Editing a nanobody against a DinB family protein

The target was a DinB family protein from Spirosomataceae, or possibly one domain of it: MKIADLHTLMASEAADFSWFAAPLTESEFANRPNGRWSVGDTTQHLFLSARPVLRLMTGPREVFAQWGYAKGPSRTYEAIQEMYKQVLGEGIKAPANLSPRTDDVPADKATMLARLADTCLALAEQLTGWSEEELDRYQIPHPALGLISVREMLYFVKIHTRHHMAVLAAY

The starting binder was a nanobody: EVQLVESGGGLVQAGESLRLSCAASGSTSSISIMGWYRQPPGKQREGVAAIFDDDWTIYAESVKGRFAISKANAKNTVYLQMNSLRPEDTAVYYCKVGTSRGHYWGQGTQVTVSS

A model of the two together, with the target as the first chain:
Amino acid sequence: MKIADLHTLMASEAADFSWFAAPLTESEFANRPNGRWSVGDTTQHLFLSARPVLRLMTGPREVFAQWGYAKGPSRTYEAIQEMYKQVLGEGIKAPANLSPRTDDVPADKATMLARLADTCLALAEQLTGWSEEELDRYQIPHPALGLISVREMLYFVKIHTRHHMAVLAAY
Amino acid sequence: EVQLVESGGGLVQAGESLRLSCAASGSTSSISIMGWYRQPPGKQREGVAAIFDDDWTIYAESVKGRFAISKANAKNTVYLQMNSLRPEDTAVYYCKVGTSRGHYWGQGTQVTVSS
């Protein structure tokens, strides 16, 4: 996907999860059925997963040197989606620092949804300062997928949200 | 500014089918998600199904295998095919769309399934 399509992908991400979550009452949002993650827990997890990507894209480019540079083109959205499906089939779980803390009381629904939406919109805005080459050249360690390009990481933001929407719908 | 027109509700017997339609008009160019909610009598409104601009779909567990969501080619119309209907499917069904500017609700259509 080119920058214009990525901008659309990240901007729609801000709306997609809220479509599902905003109609819930505060009680429904916080409810943990059978000890599983609530919609609130999932919102926090998605936010914690996206925020480091935004920080890196906002910061100085030289930070990416610590992970080396990609030698080839970015993989497709479908390829990253398939890689993630394989990792999920192997039973790999979210790292503890990206998991909602069980002893935390989430902020109110509106605040939590706004933070996630604002992060996604800010990712879309950062693309105005990025080139197609930079998106393919710079890479970030992903806890489950290894080193992936910034373009591929932006695909993962969407893939990850869709995964969790499907998990919540299956409850 | 999106306006939604729902149709296709009614009274049916258990085991029968209904097809709901929802046509979106107005500022529709940024619609990323379309779908259906329902509110059973005396209960909270709940999600039923959604379809994204690339045809990826999600379903509530209670309707998987019985309901099918689809959309018409850029006509901004979403459909819900409801098969093997049961009395517990009785509800007001609401169309909902998501755009980059916000979410929009239809006025709702009554579906009543008698035993």

The site was largely helical. Binder residues Ile33, Tyr37, Ala50, Lys96 and His103 gathered around target Trp19, while the binder's CDR2 loop met target Asp16, Arg162 and Met165. Numbering is sequential along each chain, not by antibody convention. All structures and binding effects were computed rather than measured, and may be mistaken.

1. The first step put arginine in place of Gly35, leucine in place of Phe52 and glutamine in place of Lys96. Predicted affinity fell sharply, and no reliable pose emerged. Gly35 and Lys96 had bordered target Trp19, and Phe52 had rested against target Asp16, Arg162 and Met165. Arginine may have crowded the tryptophan, though its effect was not isolated.

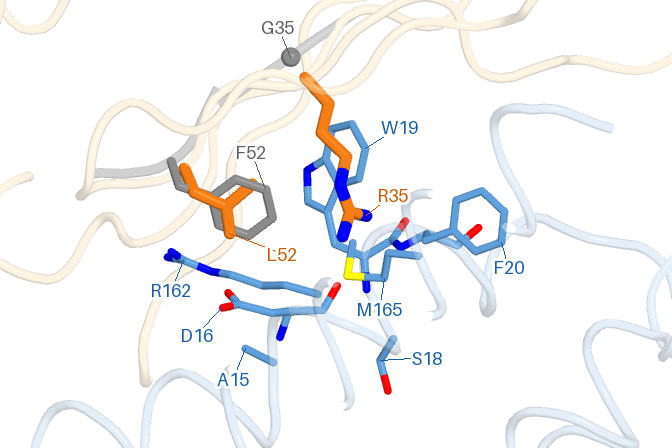
Leu52 and Arg35 overlaid on the earlier pose near target Trp19 and Arg162, with old side chains gray, new ones orange and target residues blue. Each close-up shows one of several predicted models, with close polar atoms joined by dashes; the text follows the consensus of the predictions, so the two can differ.

2. With methionine in place of Val97 and leucine in place of His103, predicted affinity fell. Val97 had only grazed target Trp19, but His103 had hydrogen-bonded to the backbone of target Ala15 and Trp19. A leucine side chain cannot do that, a plausible cost, although the new pose was uncertain.

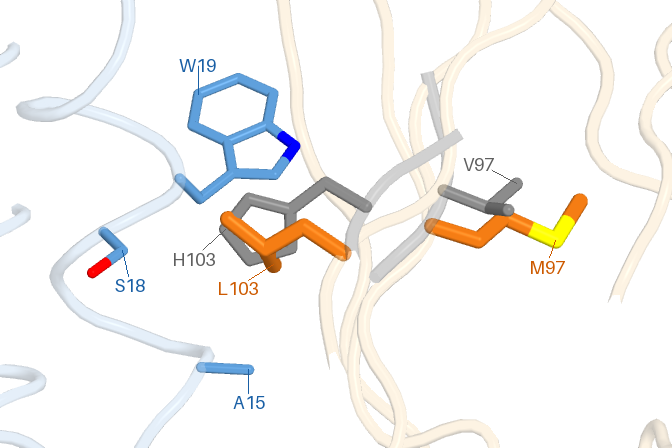
Leu103 and Met97 with target Ala15, Ser18 and Trp19.

3. Glutamate in place of Lys96 and valine in place of Thr99 raised predicted affinity, and this variant became the current lead. Lysine had bonded to the backbone of target Trp19; glutamate kept the packing and hydrogen-bonded to the side chain, whose ring NH suits an acceptor. Position 99 still only brushed target Ala15. Elsewhere, binder Arg101 gained a salt bridge to target Asp118 and contact with Leu121, while binder Trp56 left target Ala166.

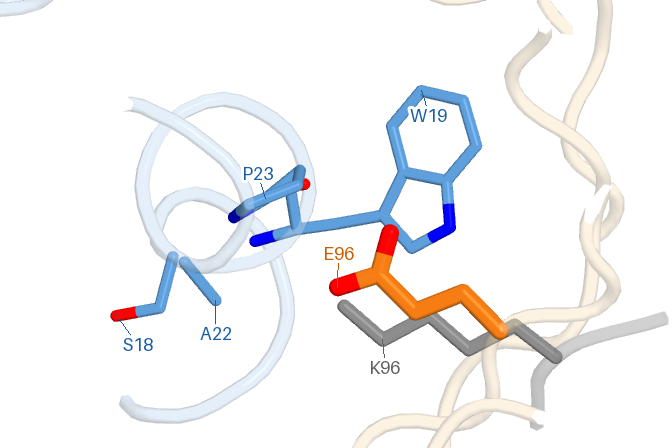
Glutamate in place of Lys96, with target Trp19 and Pro23.

4. Next came arginine in place of Tyr59, methionine in place of Gly98 and tyrosine in place of Ser100. Predicted affinity fell steeply. The old residues had made only glancing contacts, including with target Ala169 and Ala15. The variant could not be placed reliably, perhaps because CDR3 lacked room for both larger side chains.

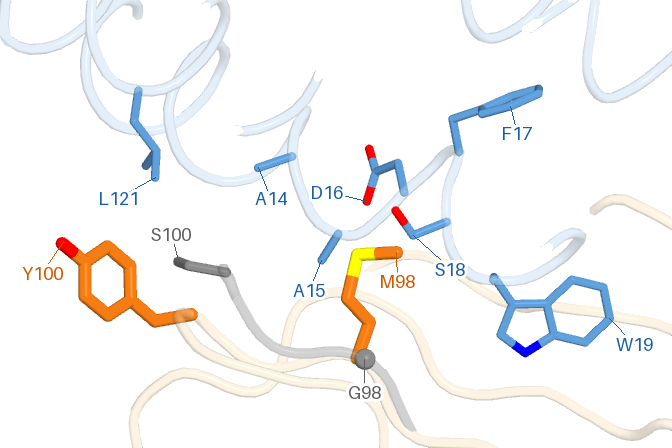
Tyr100 and Met98 overlaid on the earlier pose near target Ala15 and Leu121.

5. Asparagine in place of Gly35 and alanine in place of Ser100 sent predicted affinity far down, leaving the pose unresolved. Gly35 had skimmed target Trp19, and Ser100 target Ala11, Ala14, Ala15 and Leu121. Such faint contacts did not explain so large a loss.

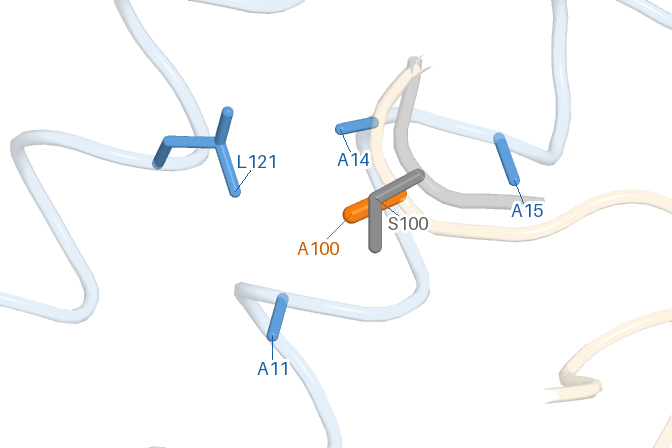
Alanine in place of Ser100, with target Ala11, Ala14, Ala15 and Leu121.

6. This step combined aspartate in place of Ser32, glutamate in place of Asp54 and asparagine in place of Ser100. Predicted affinity fell sharply, with no dependable pose. Ser32 had hydrogen-bonded to target Asp16, which an aspartate would probably repel. Asp54's salt bridge to target Arg162 was also at stake.

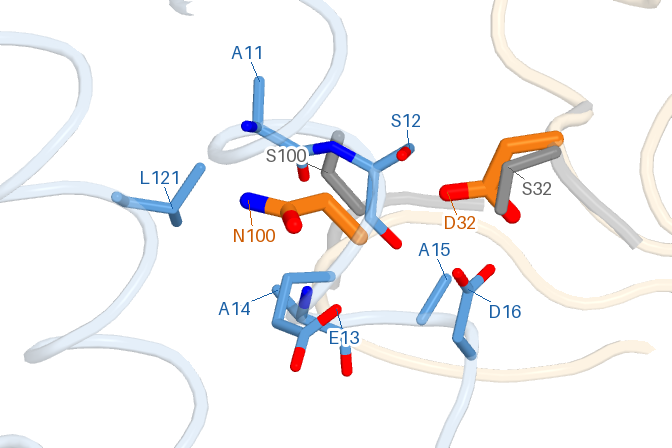
Asn100 and Asp32 overlaid on the earlier pose near target Ser12, Asp16 and Leu121.

7. Glutamate in place of Asp54 was then tried alone, and predicted affinity again fell sharply. Aspartate had paired with target Arg162; glutamate, equally charged but one methylene longer, gave no trustworthy pose. Reach or loop shape therefore seemed to matter, and this edit could have sufficed for the loss in step 6.

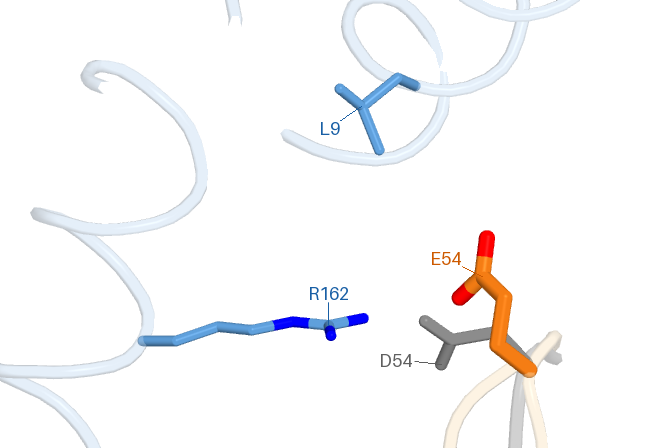
Glu54 overlaid on the earlier pose near target Leu9 and Arg162.

8. Arginine in place of Asp53 and glycine in place of Ile58 brought a large fall in predicted affinity. Asp53 had lightly touched target Ser12, and Ile58 target Trp19, Phe20 and Met165. Glycine may have loosened the strand and uncovered this hydrophobic patch, but no firm pose was available to check.

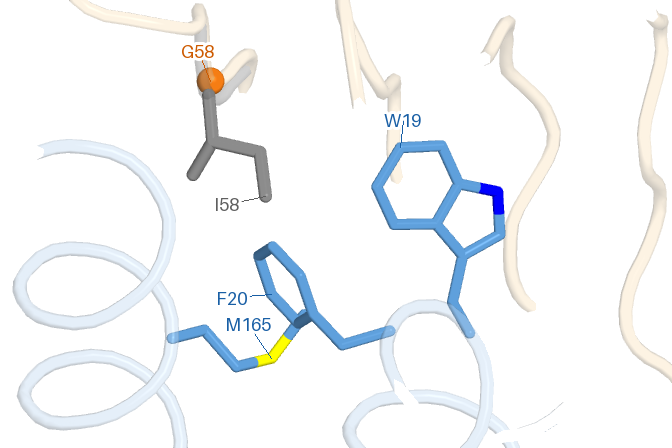
Gly58 overlaid on the earlier pose near target Trp19, Phe20 and Met165.

9. With histidine in place of Phe52, glutamate in place of Trp56 and tyrosine in place of Glu96, predicted affinity fell. His52 added a hydrogen bond to target Asp16, and Glu56 a salt bridge to target Arg162. However, target Trp19 lost its hydrogen bonds to binder positions 96 and 103 and its packing with Ile33, though it gained contact with Ile58. The losses around the tryptophan apparently outweighed the new pairings.

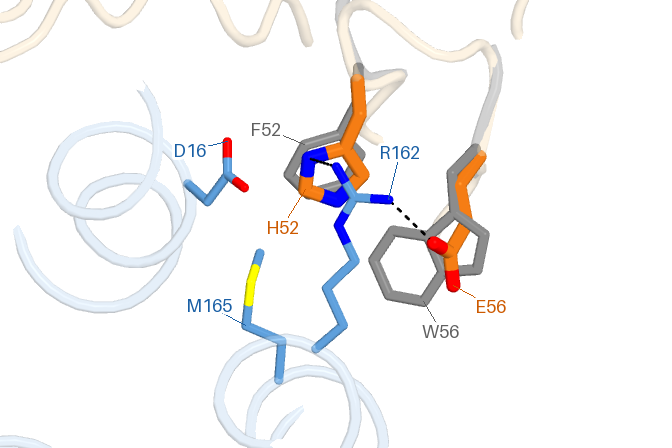
His52 and Glu56 with target Asp16, Arg162 and Met165.

10. A single edit, arginine in place of Trp56, lowered predicted affinity. The tryptophan had lain against target Arg162, whereas the replacement brought two positive charges together. Repulsion and lost aromatic packing were the likely costs, which a new backbone hydrogen bond from binder Arg45 to target Glu28 did not offset.

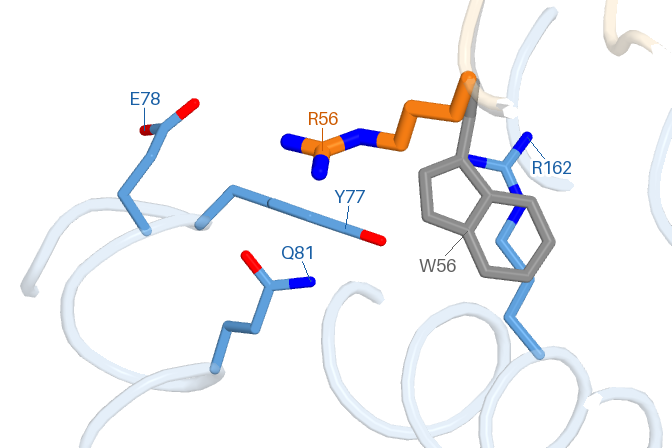
Arginine in place of Trp56, with target Tyr77, Glu78, Gln81 and Arg162.

11. Histidine in place of Ser32, lysine in place of Glu96 and aspartate in place of His103 made predicted affinity fall steeply. The pose became uncertain. Each original residue had supplied hydrogen bonding, Ser32 to target Asp16 and the others around target Trp19. Aspartate, normally unable to donate a hydrogen bond, was probably a poor substitute for histidine.

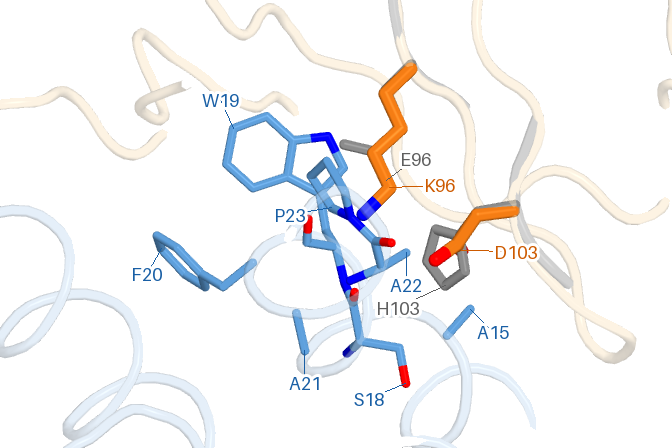
Asp103 and Lys96 overlaid on the earlier pose near target Ser18, Trp19 and Ala22.

12. The next variant carried isoleucine in place of both Gly35 and Glu96, with tyrosine in place of Ser100. Its predicted affinity fell, and its placement was doubtful. The Ile96 side chain could not reproduce glutamate's hydrogen bond to target Trp19, and added bulk at 35 and 100 may have fitted poorly.

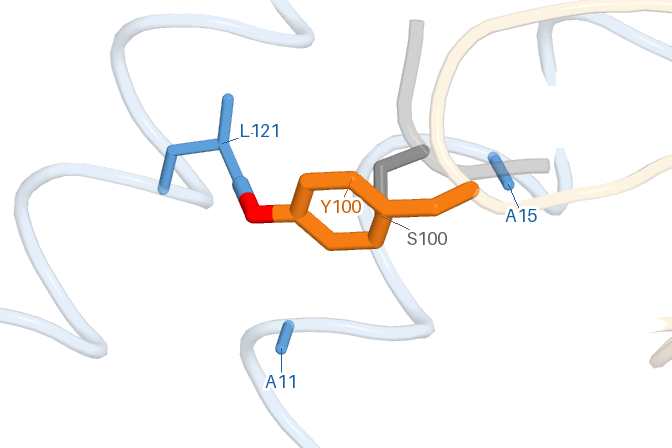
Tyrosine in place of Ser100, with target Ala11, Ala15 and Leu121.

13. Leucine in place of Ile33 and isoleucine in place of Gly98 lowered predicted affinity. Ile98 settled against target Ala15, and binder Ile58 gained packing. Yet Leu33 scarcely reached target Trp19, which also lost its hydrogen bonds to binder Glu96 and His103. As in step 9, gains elsewhere seemed not to repay disturbing these contacts.

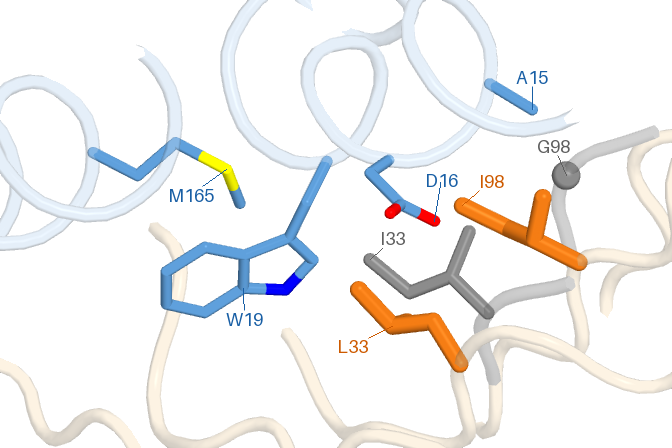
Leu33 and Ile98 with target Ala15, Asp16 and Trp19.

14. With methionine in place of Ser100 and phenylalanine in place of Arg101, predicted affinity fell. Both new side chains leaned on target Leu121, but the salt bridge to target Asp118 disappeared, as did binder His103's bond to the target Trp19 backbone. Hydrophobic contact was apparently a poor trade here, despite some gains elsewhere.

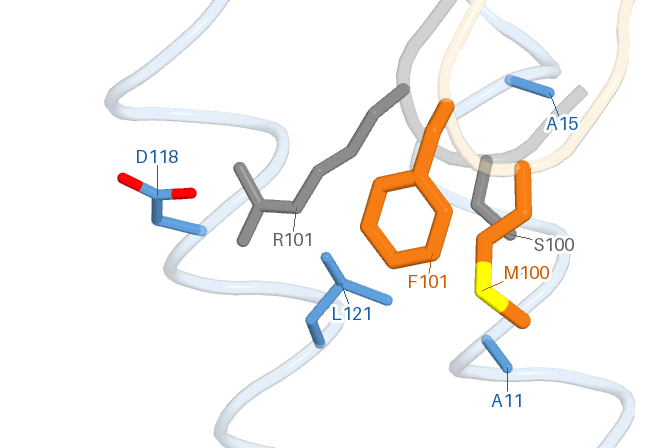
Met100 and Phe101 with target Asp118 and Leu121.

15. This step put valine in place of Phe52, leucine in place of Ile58 and serine in place of Tyr59. Predicted affinity rose, and all three edits entered the current lead. Val52 kept contact with target Asp16 but not Met165, while Leu58 nestled against target Phe20, Met165 and Ala169. Ser59 remained peripheral. Better hydrophobic packing plausibly helped, although no edit was isolated. Binder Asp54 lost its salt bridge, and binder Asp53 gained one with target Lys158 while approaching the like-charged Asp16.

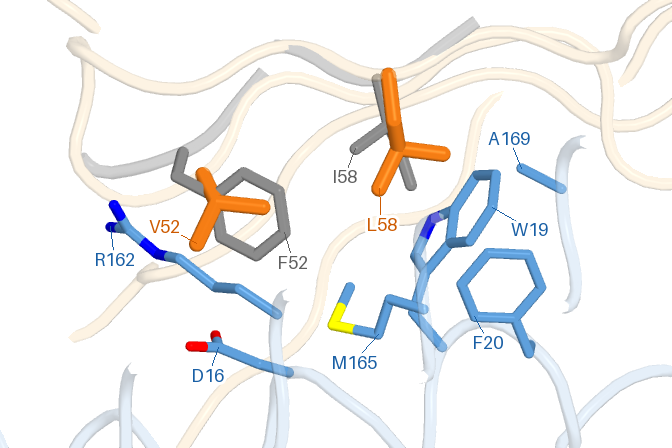
Leu58 and Val52 with target Asp16, Phe20, Met165 and Ala169.

16. Proline in place of Asp53 raised predicted affinity and was kept in the current lead. Aspartate had formed salt bridges with target Lys158 and Arg162 but sat near target Asp16. Proline made no lasting target contact, so it may have relieved repulsion or steadied the loop. Binder Ile33 gained a backbone hydrogen bond to Asp16, and binder Tyr37 bonded to and packed against target Trp19, although binder Ser32 and Arg45 lost some contact.

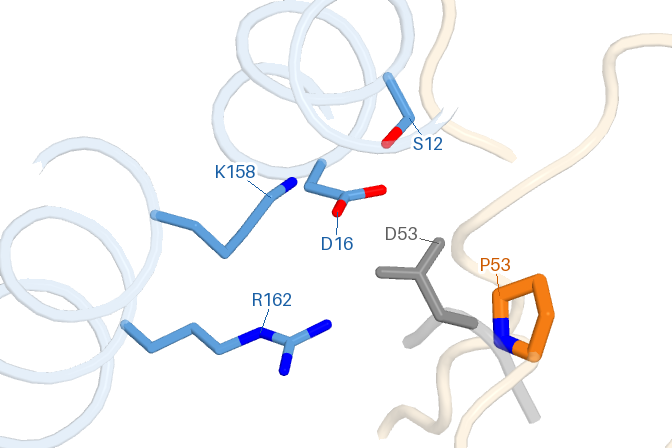
Proline in place of Asp53, with target Asp16, Lys158 and Arg162.

17. Leucine in place of Ile33 and serine in place of Ala50 produced a large fall in predicted affinity and no convincing pose. Both original residues had pressed against target Trp19. Altered branching at 33, as in step 13, and a polar hydroxyl at 50 may have spoiled that nonpolar fit.

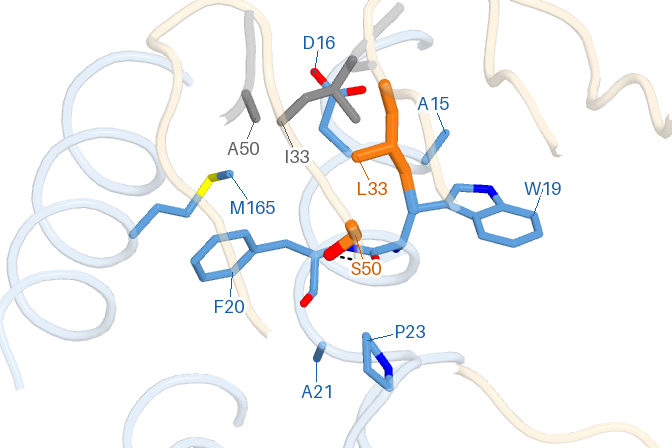
Leu33 and Ser50 with target Asp16, Trp19 and Phe20.

The best design came from step 16, with predicted affinity far above the start, and carried Val52, Pro53, Leu58, Ser59, Glu96 and Val99: EVQLVESGGGLVQAGESLRLSCAASGSTSSISIMGWYRQPPGKQREGVAAIVPDDWTLSAESVKGRFAISKANAKNTVYLQMNSLRPEDTAVYYCEVGVSRGHYWGQGTQVTVSS

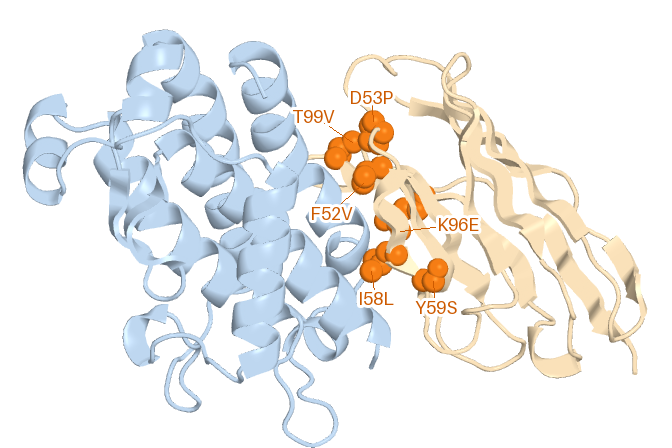
The final complex, with the target pale blue, the binder pale orange and side chains differing from the start as orange spheres.

The predictions favored a binder that enclosed target Trp19 and nearby Pro23, using isoleucine at 33, a small nonpolar residue at 50, glutamate at 96 and the rings of Tyr37, His103 and Trp105. Leucine at 58, introduced alongside Val52 and Ser59, suited the hydrophobic surface around target Met165. Target charges were best met by Ser32 at Asp16, Arg101 at Asp118, and the short acid Asp54, whose salt bridge returned in the final model, together with aromatic Trp56 at Arg162. Proline was preferred to aspartate at 53.

Single edits argued against a longer acid at 54 or a positive charge at 56. Less directly, combined edits argued against replacing Gly35 or Ser100, putting leucine at 33, placing an acid beside target Asp16, or trading established contacts around target Trp19 for new ones elsewhere.